Biochemist: The target is a ferrous iron transporter FeoA-like domain-containing protein from Staphylococcaceae: MVHAANAEKGLTYKITSINFENTMLAHRLSALGFTIGSKIKVRQKFFMKGPCTLEMNGQCIGIRHCDACKIMLEQADA

The starting binder is an antibody Fv: VH: QVQLVQSGAEVKKPGSSVKVSCKASGYTFTKYNINWVRQAPGQGLEWMGEIDPDDDVVYYNEKFKAKATITADKSTSTAYMELSSLRSEDTAVYYCARMRYGDRNDKDYWGQGTTVTVSS VL: DIQMTQSPSSLSASVGDRVTITCRASQDIEDFLNWYQQKPGKAPKLLIYYADRLESGVPSRFSGSGSGTDFTFTISSLQPEDIATYFCQQRFLTPYTFGGGTKVEIK

In silico complex, binder last:
């Protein structure tokens, strides 16, 4: 099971689900283009519960580790 | 022992271009992004963009996208920023920085700044 | 773009005073906020990252707090060497914008 917190840096992924309990956060990410079916990359991350940096459409966003674990991914363009 | 050393001060005429260099040492150049920050005289700091030297992908502040071209040379561990069509409002100090991202053995490192003066 | 509104733009205080600087983000940036100190003629120096974490080697009189949109930077007892301009920067969403700065002077 691949999610944004364990994804390999530099590979392109497609979001398959977003499992946030906080609907405000989910709506905010959707407004930024982070929705099911979107292609993303992980640009920088930390091994110890640090935030992940995700890229989509030339823009980068920081995601807390606990939220990154709730963004499910499958590798794209393999 | 991480160090970022920038090229020297430049005095340029309007309409010309300038290329500022940022030589990195003391770490694996391709593992960390290089950020560029501008500070006009008496003004605050403006983030201009950053480059990932591993794959040369650049993230620009849209305000500077037409003005600046950010590049890197892996073989010399050097990042560059070229400013085109210089105008007097481009007069500023330009910094390169490897900015902290995380709580492991990461830390902020800044170049000494490069003063670019645009005058006729 | 996320605007960072920093206040005050300047302040004067006596040695030993408690100094408080605020930043407000135009959008929720969680705790992705840094505080920098800049002395004249020098590059900025990171003091606080992730809103409240002290950078190594930074004196404990410096602190930060806040999350979401409202952030506070505090110097618990102002020292003469703390004369500088202080900036917040958000690193939640590119472009990674800075606040306008707060110039701190000694009376």
């Amino acid at each position: 099971m691949v999610h944004a917190a364990n994804a390999e840096k530099g590979l392109t992924y497609k979001i398959t689900s977003i499992n946030f309990e906080n609907t405000m956060l989910a709506h905010r990410l959707s407004a930024l283009g982070f929705t099911i079916g979107s292609k993303i990359k992980v640009r920088q991350k930390f091994f110890m519960k640090g935030p992940c940096t995700l890229e989509m459409n030339g823009q980068c966003i920081g995601i807390r580790h606990c939220d990154a674990c709730k963004i499910m991914l499958e590798q794209a363009d393999a | 022992q991480v160090q970022l050393v920038q090229s020297g001060a430049e005095v340029k005429k309007p309409g010309s271009s300038v290329k500022v260099s940022c030589k990195a040492s003391g770490y694996t150049f391709t593992k960390y992004n290089i950020n560029w920050v501008r500070q006009a005289p008496g003004q605050g700091l403006e983030w201009m963009g950053e480059i990932d030297p591993d794959d040369d992908v650049v993230y620009y502040n849209e305000k500077f996208k037409a003005k600046a071209t950010i590049t890197a040379d892996k073989s010399t561990s050097t990042a560059y920023m070229e400013l085109s069509s210089l105008r007097s409002e481009d007069t500023a100090v330009y910094y390169c920085a490897r900015m902290r991202y995380g709580d492991r053995n990461d830390k902020d490192y800044w170049g000494q700044g490069t003063t670019v003066t645009v005058s006729s | 773009d996320i605007q960072m509104t920093q206040s005050p733009s300047s302040l004067s205080a006596s040695v030993g005073d408690r100094v408080t600087i605020t930043c407000r983000a135009s959008q929720d940036i969680e705790d992705f906020l840094n505080w920098y100190q800049q002395k004249p003629g020098k590059a900025p120096k990171l003091l606080i990252y992730y809103a409240d974490r002290l950078e190594s080697g930074v004196p404990s009189r410096f602190s930060g707090s806040g999350s979401g949109t409202d952030f506070t930077f505090t110097i618990s007892s102002l020292q003469p060497e703390d004369i500088a301009t202080y900036f917040c920067q958000q690193r939640f969403l590119t472009p990674y914008t800075f606040g306008g700065g707060t110039k701190v002077e000694i009376k």

Where do they meet?

Structural biologist: Along target strands bearing R43 and Q59 through I63, flanked by helix residues R28 and L32 and loop residues F46, F47 and R64. Antibody residues are marked HC or LC, for heavy or light chain, and numbered sequentially along each; unmarked residues are the target's. All structures and binding effects here are a model's predictions, untested by any assay.

Biochemist: Each mutant builds on the best design so far, our reference. What about LC D28E with LC L93F?

Structural biologist: The LC D28 backbone hydrogen-bonds to R28, and LC L93 nestles among L32, Q59 and I61. The pair is predicted to be very harmful. No reliable pose emerges; phenylalanine may crowd the leucine's niche, but neither change is tested alone.

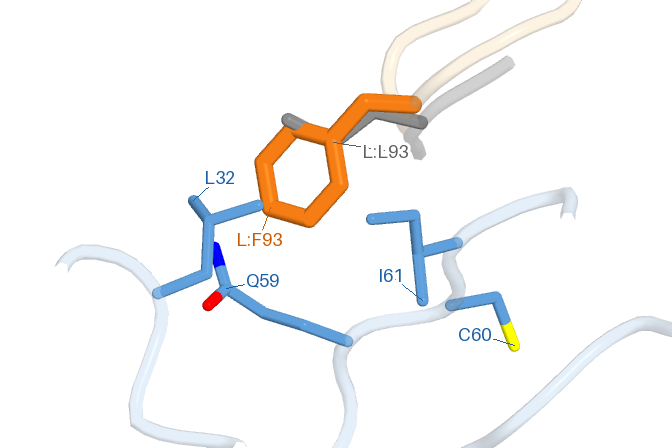
LC L93F beside L32, Q59 and I61, with the old side chain gray, the new one orange and target residues blue. Dashes in these pictures mark polar contacts in a single prediction; only those that persist from model to model count as bonds in the text.

Biochemist: And LC L93D with LC T94Y?

Structural biologist: Next to that leucine, LC T94 hydrogen-bonds to Q59 and the C60 backbone. This mutant is predicted to bind far more weakly, and its placement is uncertain. Burying a charge or wedging a ring against the strand could each be responsible.

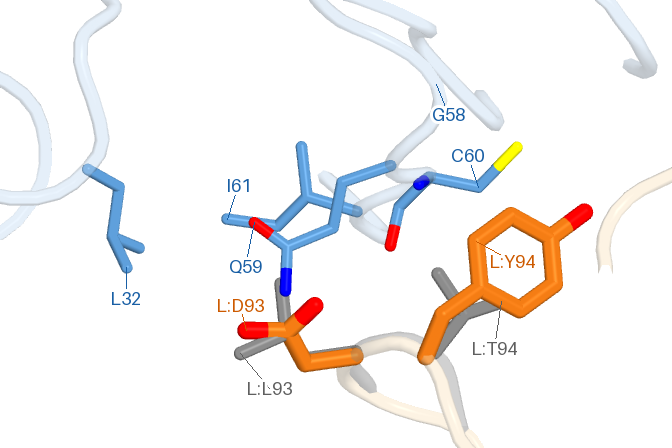
LC L93D and LC T94Y laid onto the reference pose, near L32, Q59, C60 and I61.

Biochemist: HC Y59A with LC L93Y?

Structural biologist: HC Y59 hydrogen-bonds to R43 and lies against E55, G58 and C60, while LC L93 occupies its niche. Predicted binding is much weaker. Without a trustworthy pose, crowding at LC 93 remains a guess.

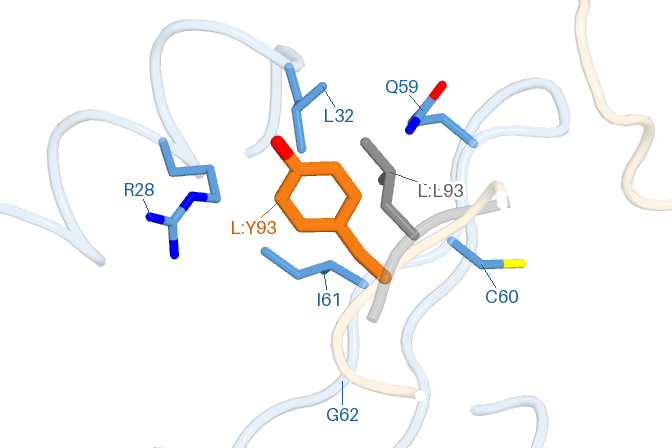
LC L93Y with R28, L32, Q59 and I61.

Biochemist: How do HC R104Q and LC L93K fare?

Structural biologist: HC R104 rests on F47, and LC L93 on L32, Q59 and I61. Together the changes are predicted to be severely harmful. The model finds no convincing arrangement, perhaps because lysine's charge suits those greasy neighbours poorly.

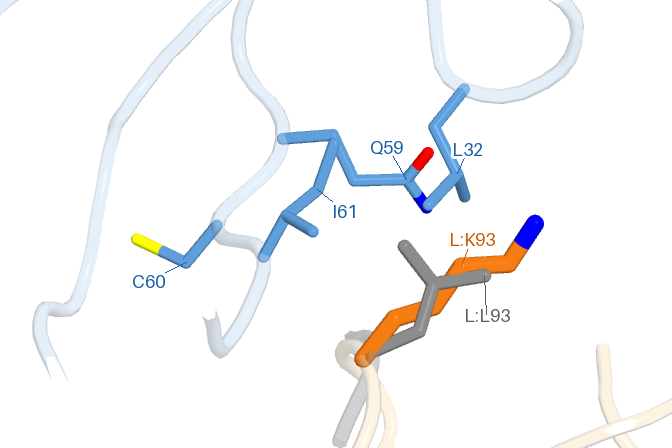
LC L93K with L32, Q59 and I61.

Biochemist: HC R104W with LC T94Y?

Structural biologist: These replace the arginine on F47 and the threonine against C60. Again the mutant is predicted to bind far more weakly, with no dependable pose. Both mutants containing LC T94Y suffer, suggesting limited room there without proving it.

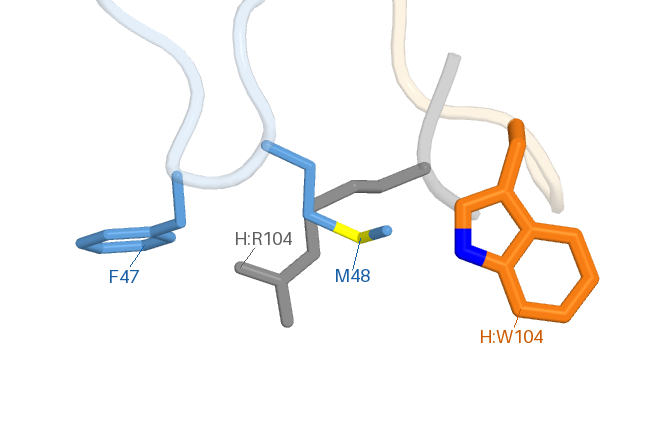
HC R104W laid onto the reference pose, near F47 and M48.

Biochemist: What about HC Y59A with HC R104D?

Structural biologist: The tyrosine contacts R43, E55, G58 and C60, and the arginine F47. The pair is predicted to be helpful and becomes the reference. HC A59 only grazes G58 and C60, and HC D104 has no lasting contact. Elsewhere, HC D55 gains a salt bridge to K41, the HC K31 backbone bonds to K9, and LC E30 meets R64, although HC D52 loses K9. Smaller side chains may let the antibody settle differently, but the credit cannot be divided.

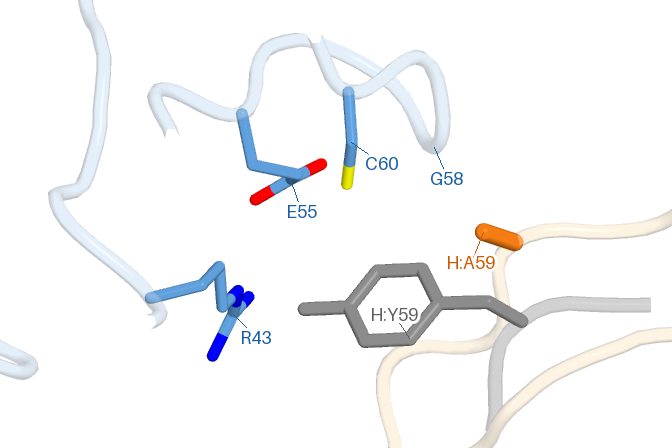
HC Y59A with R43, E55, G58 and C60.

Biochemist: And LC F32L?

Structural biologist: LC F32 covers P51, G62 and I63. Leucine is predicted to be very harmful, leaving no credible pose. That shallow patch probably needs a broad, flat ring.

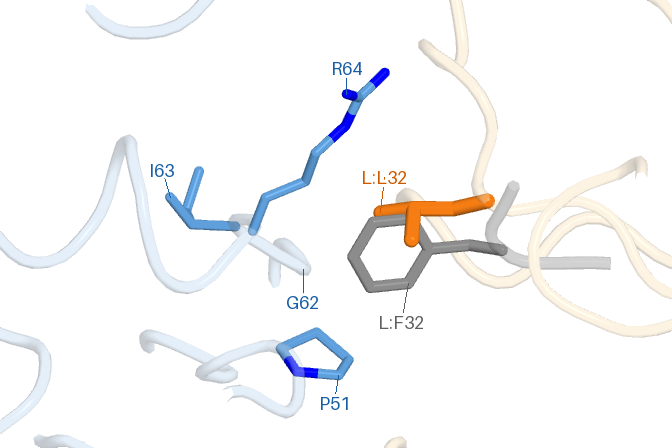
LC F32L with P51, G62, I63 and R64.

Biochemist: LC D28G with LC Y96K?

Structural biologist: LC D28 holds R28 through its backbone, and LC Y96 brushes T53 and C60. This mutant is predicted to bind more weakly. Glycine keeps the backbone bond, LC K96 just reaches Q44, and HC Y101 gains a bond to the Q44 backbone. Glycine's flexibility or the exchange of a ring for a charge might explain the cost.

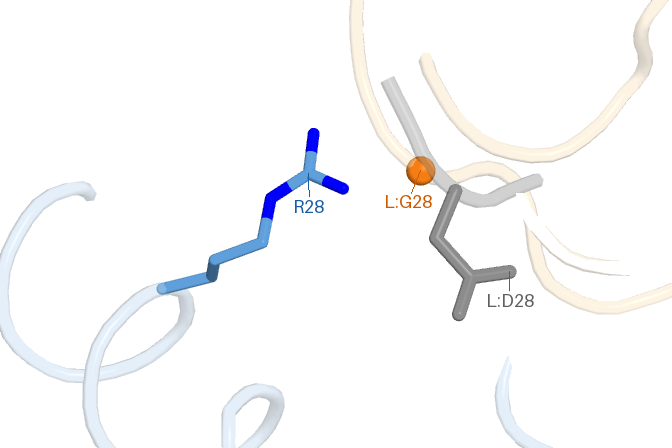
LC D28G with R28.

Biochemist: What happens with HC Y101N and LC D31E?

Structural biologist: HC Y101 leans on Q44 and F46, while LC D31 forms a salt bridge with R64. The mutant is predicted to bind more tightly, so both changes carry forward. HC N101 touches K9 and bonds to the K45 backbone, and LC E31 keeps the bridge. HC N33 gains a hydrogen bond to the R43 backbone, the HC R100 backbone bonds to Q44, and HC D52 regains K9, while LC T94 loses its backbone bond to Q59. The new polar network plausibly outweighs the lost packing.

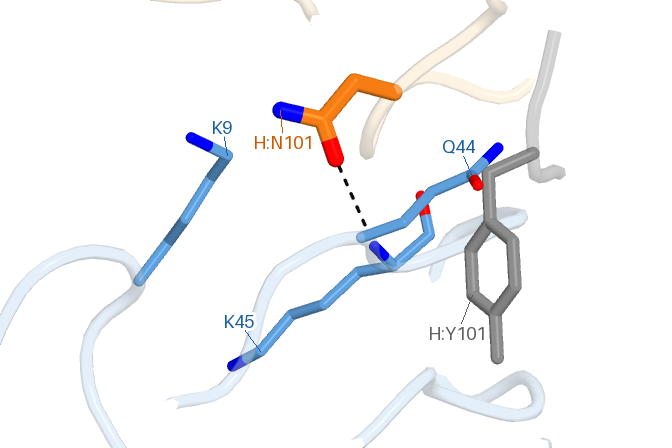
HC Y101N near K9, Q44 and K45, with the old binder laid onto the new pose.

Biochemist: And LC E30Q?

Structural biologist: LC E30 lies against R64 and pairs with its charge, but is also near the negative D67. The change is predicted to be harmful. Glutamine still touches and hydrogen-bonds to R64, but the salt bridge goes, as do the contacts from HC N33 to R43 and HC D52 to K9, despite backbone bonds gained elsewhere. Attraction to R64 apparently matters more than repulsion from D67.

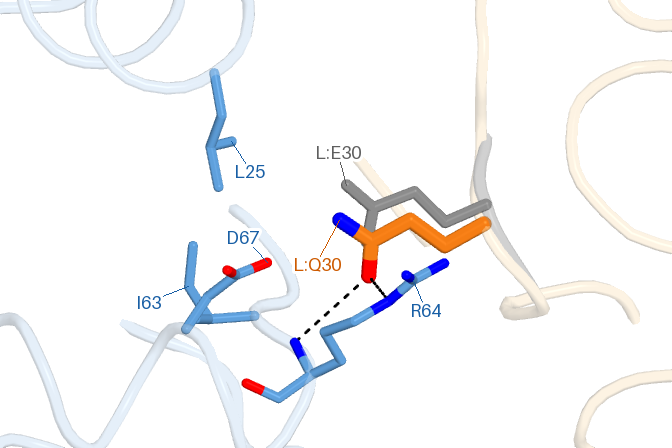
LC E30Q with L25, I63, R64 and D67.

Biochemist: HC D108E?

Structural biologist: HC D108 has no persistent contact with the target. Glutamate is predicted to be helpful and joins the reference. It makes no stable contact either, but HC G102 gains a backbone-to-backbone bond with M48. The effect may be indirect, through loop shape.

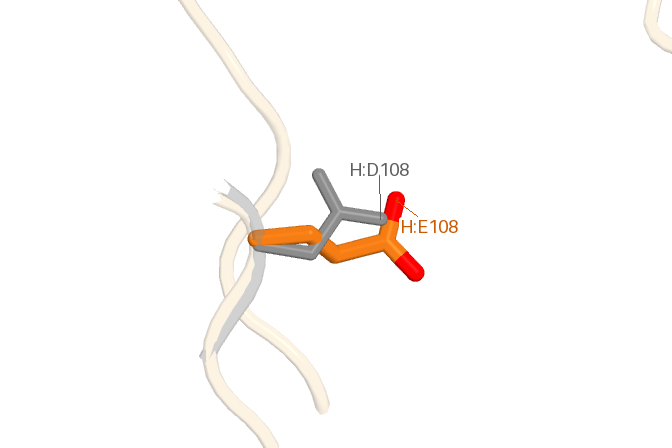
HC D108E, with no target residue near enough to draw.

Biochemist: What about LC D28Q?

Structural biologist: The aspartate's backbone bonds to R28. The change is predicted to be harmless, with no gain, so the reference stays. Glutamine keeps that bond and reaches M24, while HC R100 loses Q44 and LC L93 loses L32. These shifts may cancel.

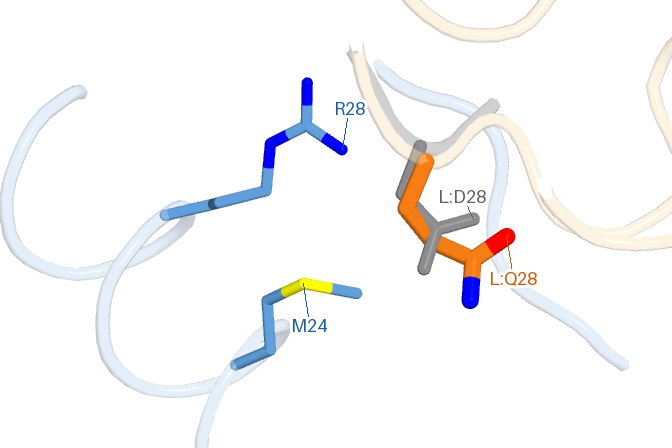
LC D28Q with M24 and R28.

Biochemist: HC A59Y with HC G102P?

Structural biologist: HC A59 skims G58 and C60, and HC G102 pairs with the backbones of K45 and M48. Much weaker binding is predicted. Tyrosine recovers R43, E55 and C60, but proline rests on F46 without glycine's bonds, and HC N33 and HC R100 lose theirs. Proline lacks an amide hydrogen and restricts the backbone, making it a likely culprit, though tyrosine may contribute.

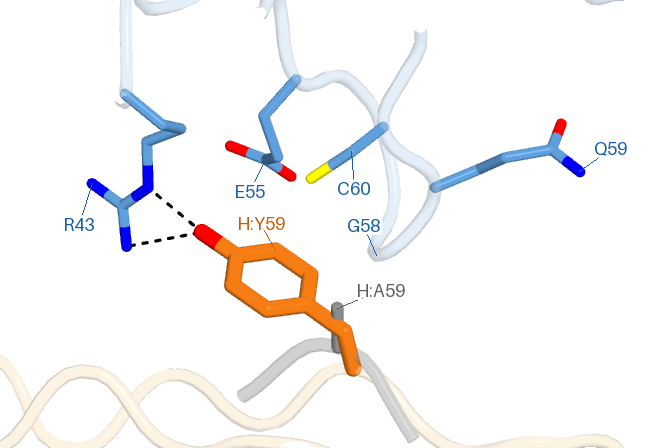
HC A59Y with R43, E55, G58 and C60.

Biochemist: And LC E31Q?

Structural biologist: LC E31 forms a salt bridge with R64. Glutamine is predicted to be harmless, leaving the reference unchanged. It has no regular partner, and LC E30 also lets go of R64, while HC D104 gains a bond to the M48 backbone. Charge at LC 31 seems dispensable.

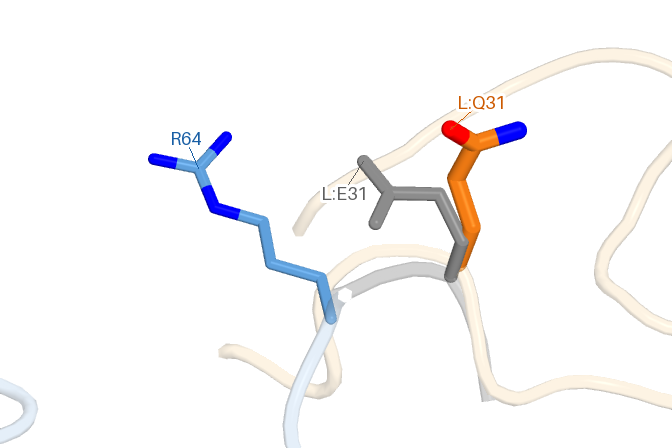
LC E31Q with R64.

Biochemist: How about LC E31D?

Structural biologist: This shortens the same partner of R64, and is predicted to be very harmful. Aspartate scarcely reaches R64, and HC N33, HC D52 and HC R100 lose their links to R43, K9 and F46, respectively. Since glutamine is tolerated, length probably matters more than charge in this background, although aspartate does make the bridge in the starting design.

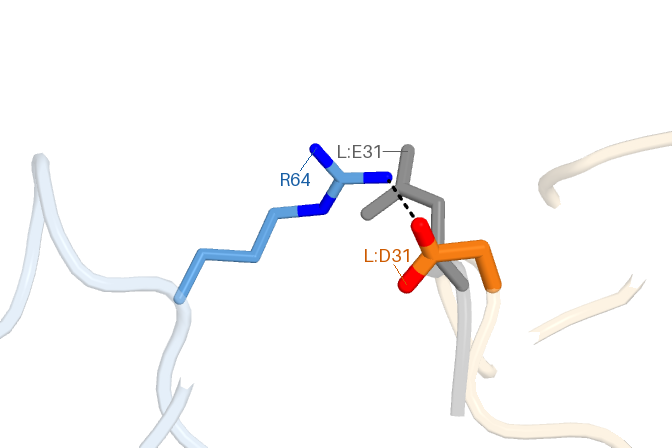
LC E31D with R64.

Biochemist: Which design is best overall?

Structural biologist: The one carrying HC Y59A, HC Y101N, HC R104D, HC D108E and LC D31E. Its interface is confidently modelled, and it is predicted to bind far more tightly than the start: VH: QVQLVQSGAEVKKPGSSVKVSCKASGYTFTKYNINWVRQAPGQGLEWMGEIDPDDDVVAYNEKFKAKATITADKSTSTAYMELSSLRSEDTAVYYCARMRNGDDNDKEYWGQGTTVTVSS VL: DIQMTQSPSSLSASVGDRVTITCRASQDIEEFLNWYQQKPGKAPKLLIYYADRLESGVPSRFSGSGSGTDFTFTISSLQPEDIATYFCQQRFLTPYTFGGGTKVEIK

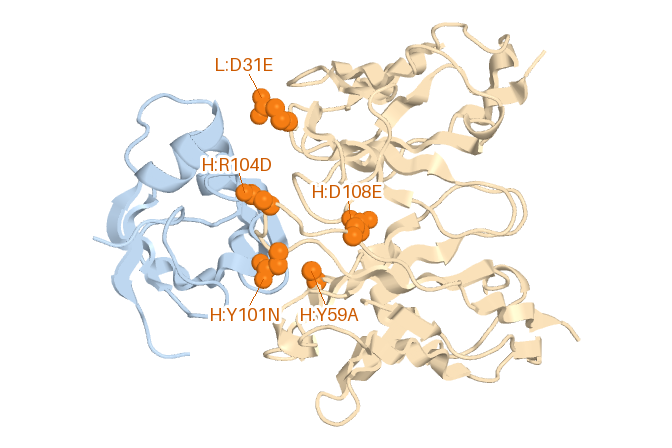
The final complex, with the target pale blue, the binder pale orange and side chains differing from the start as orange spheres.

Biochemist: What does this target want from a binder?

Structural biologist: The predictions favor an aromatic LC F32 over P51, and backbone pairing from LC F92 and LC T94 to G62 and C60, with leucine between them at LC 93. Acidic HC D52, HC D55 and LC E30 complement K9, K41, R43 and R64, while LC 31 prefers the length of glutamate or glutamine. The favored heavy chain combines a small HC A59 with polar HC N101, acidic HC D104 and HC E108, and a glycine at HC 102 for backbone bonding.

They argue against leucine at LC 32, neutralizing LC E30 and shortening LC E31. Rings or charges at LC 93, tyrosine at LC 94 and proline at HC 102 also look unfavorable, though that evidence comes only from paired changes.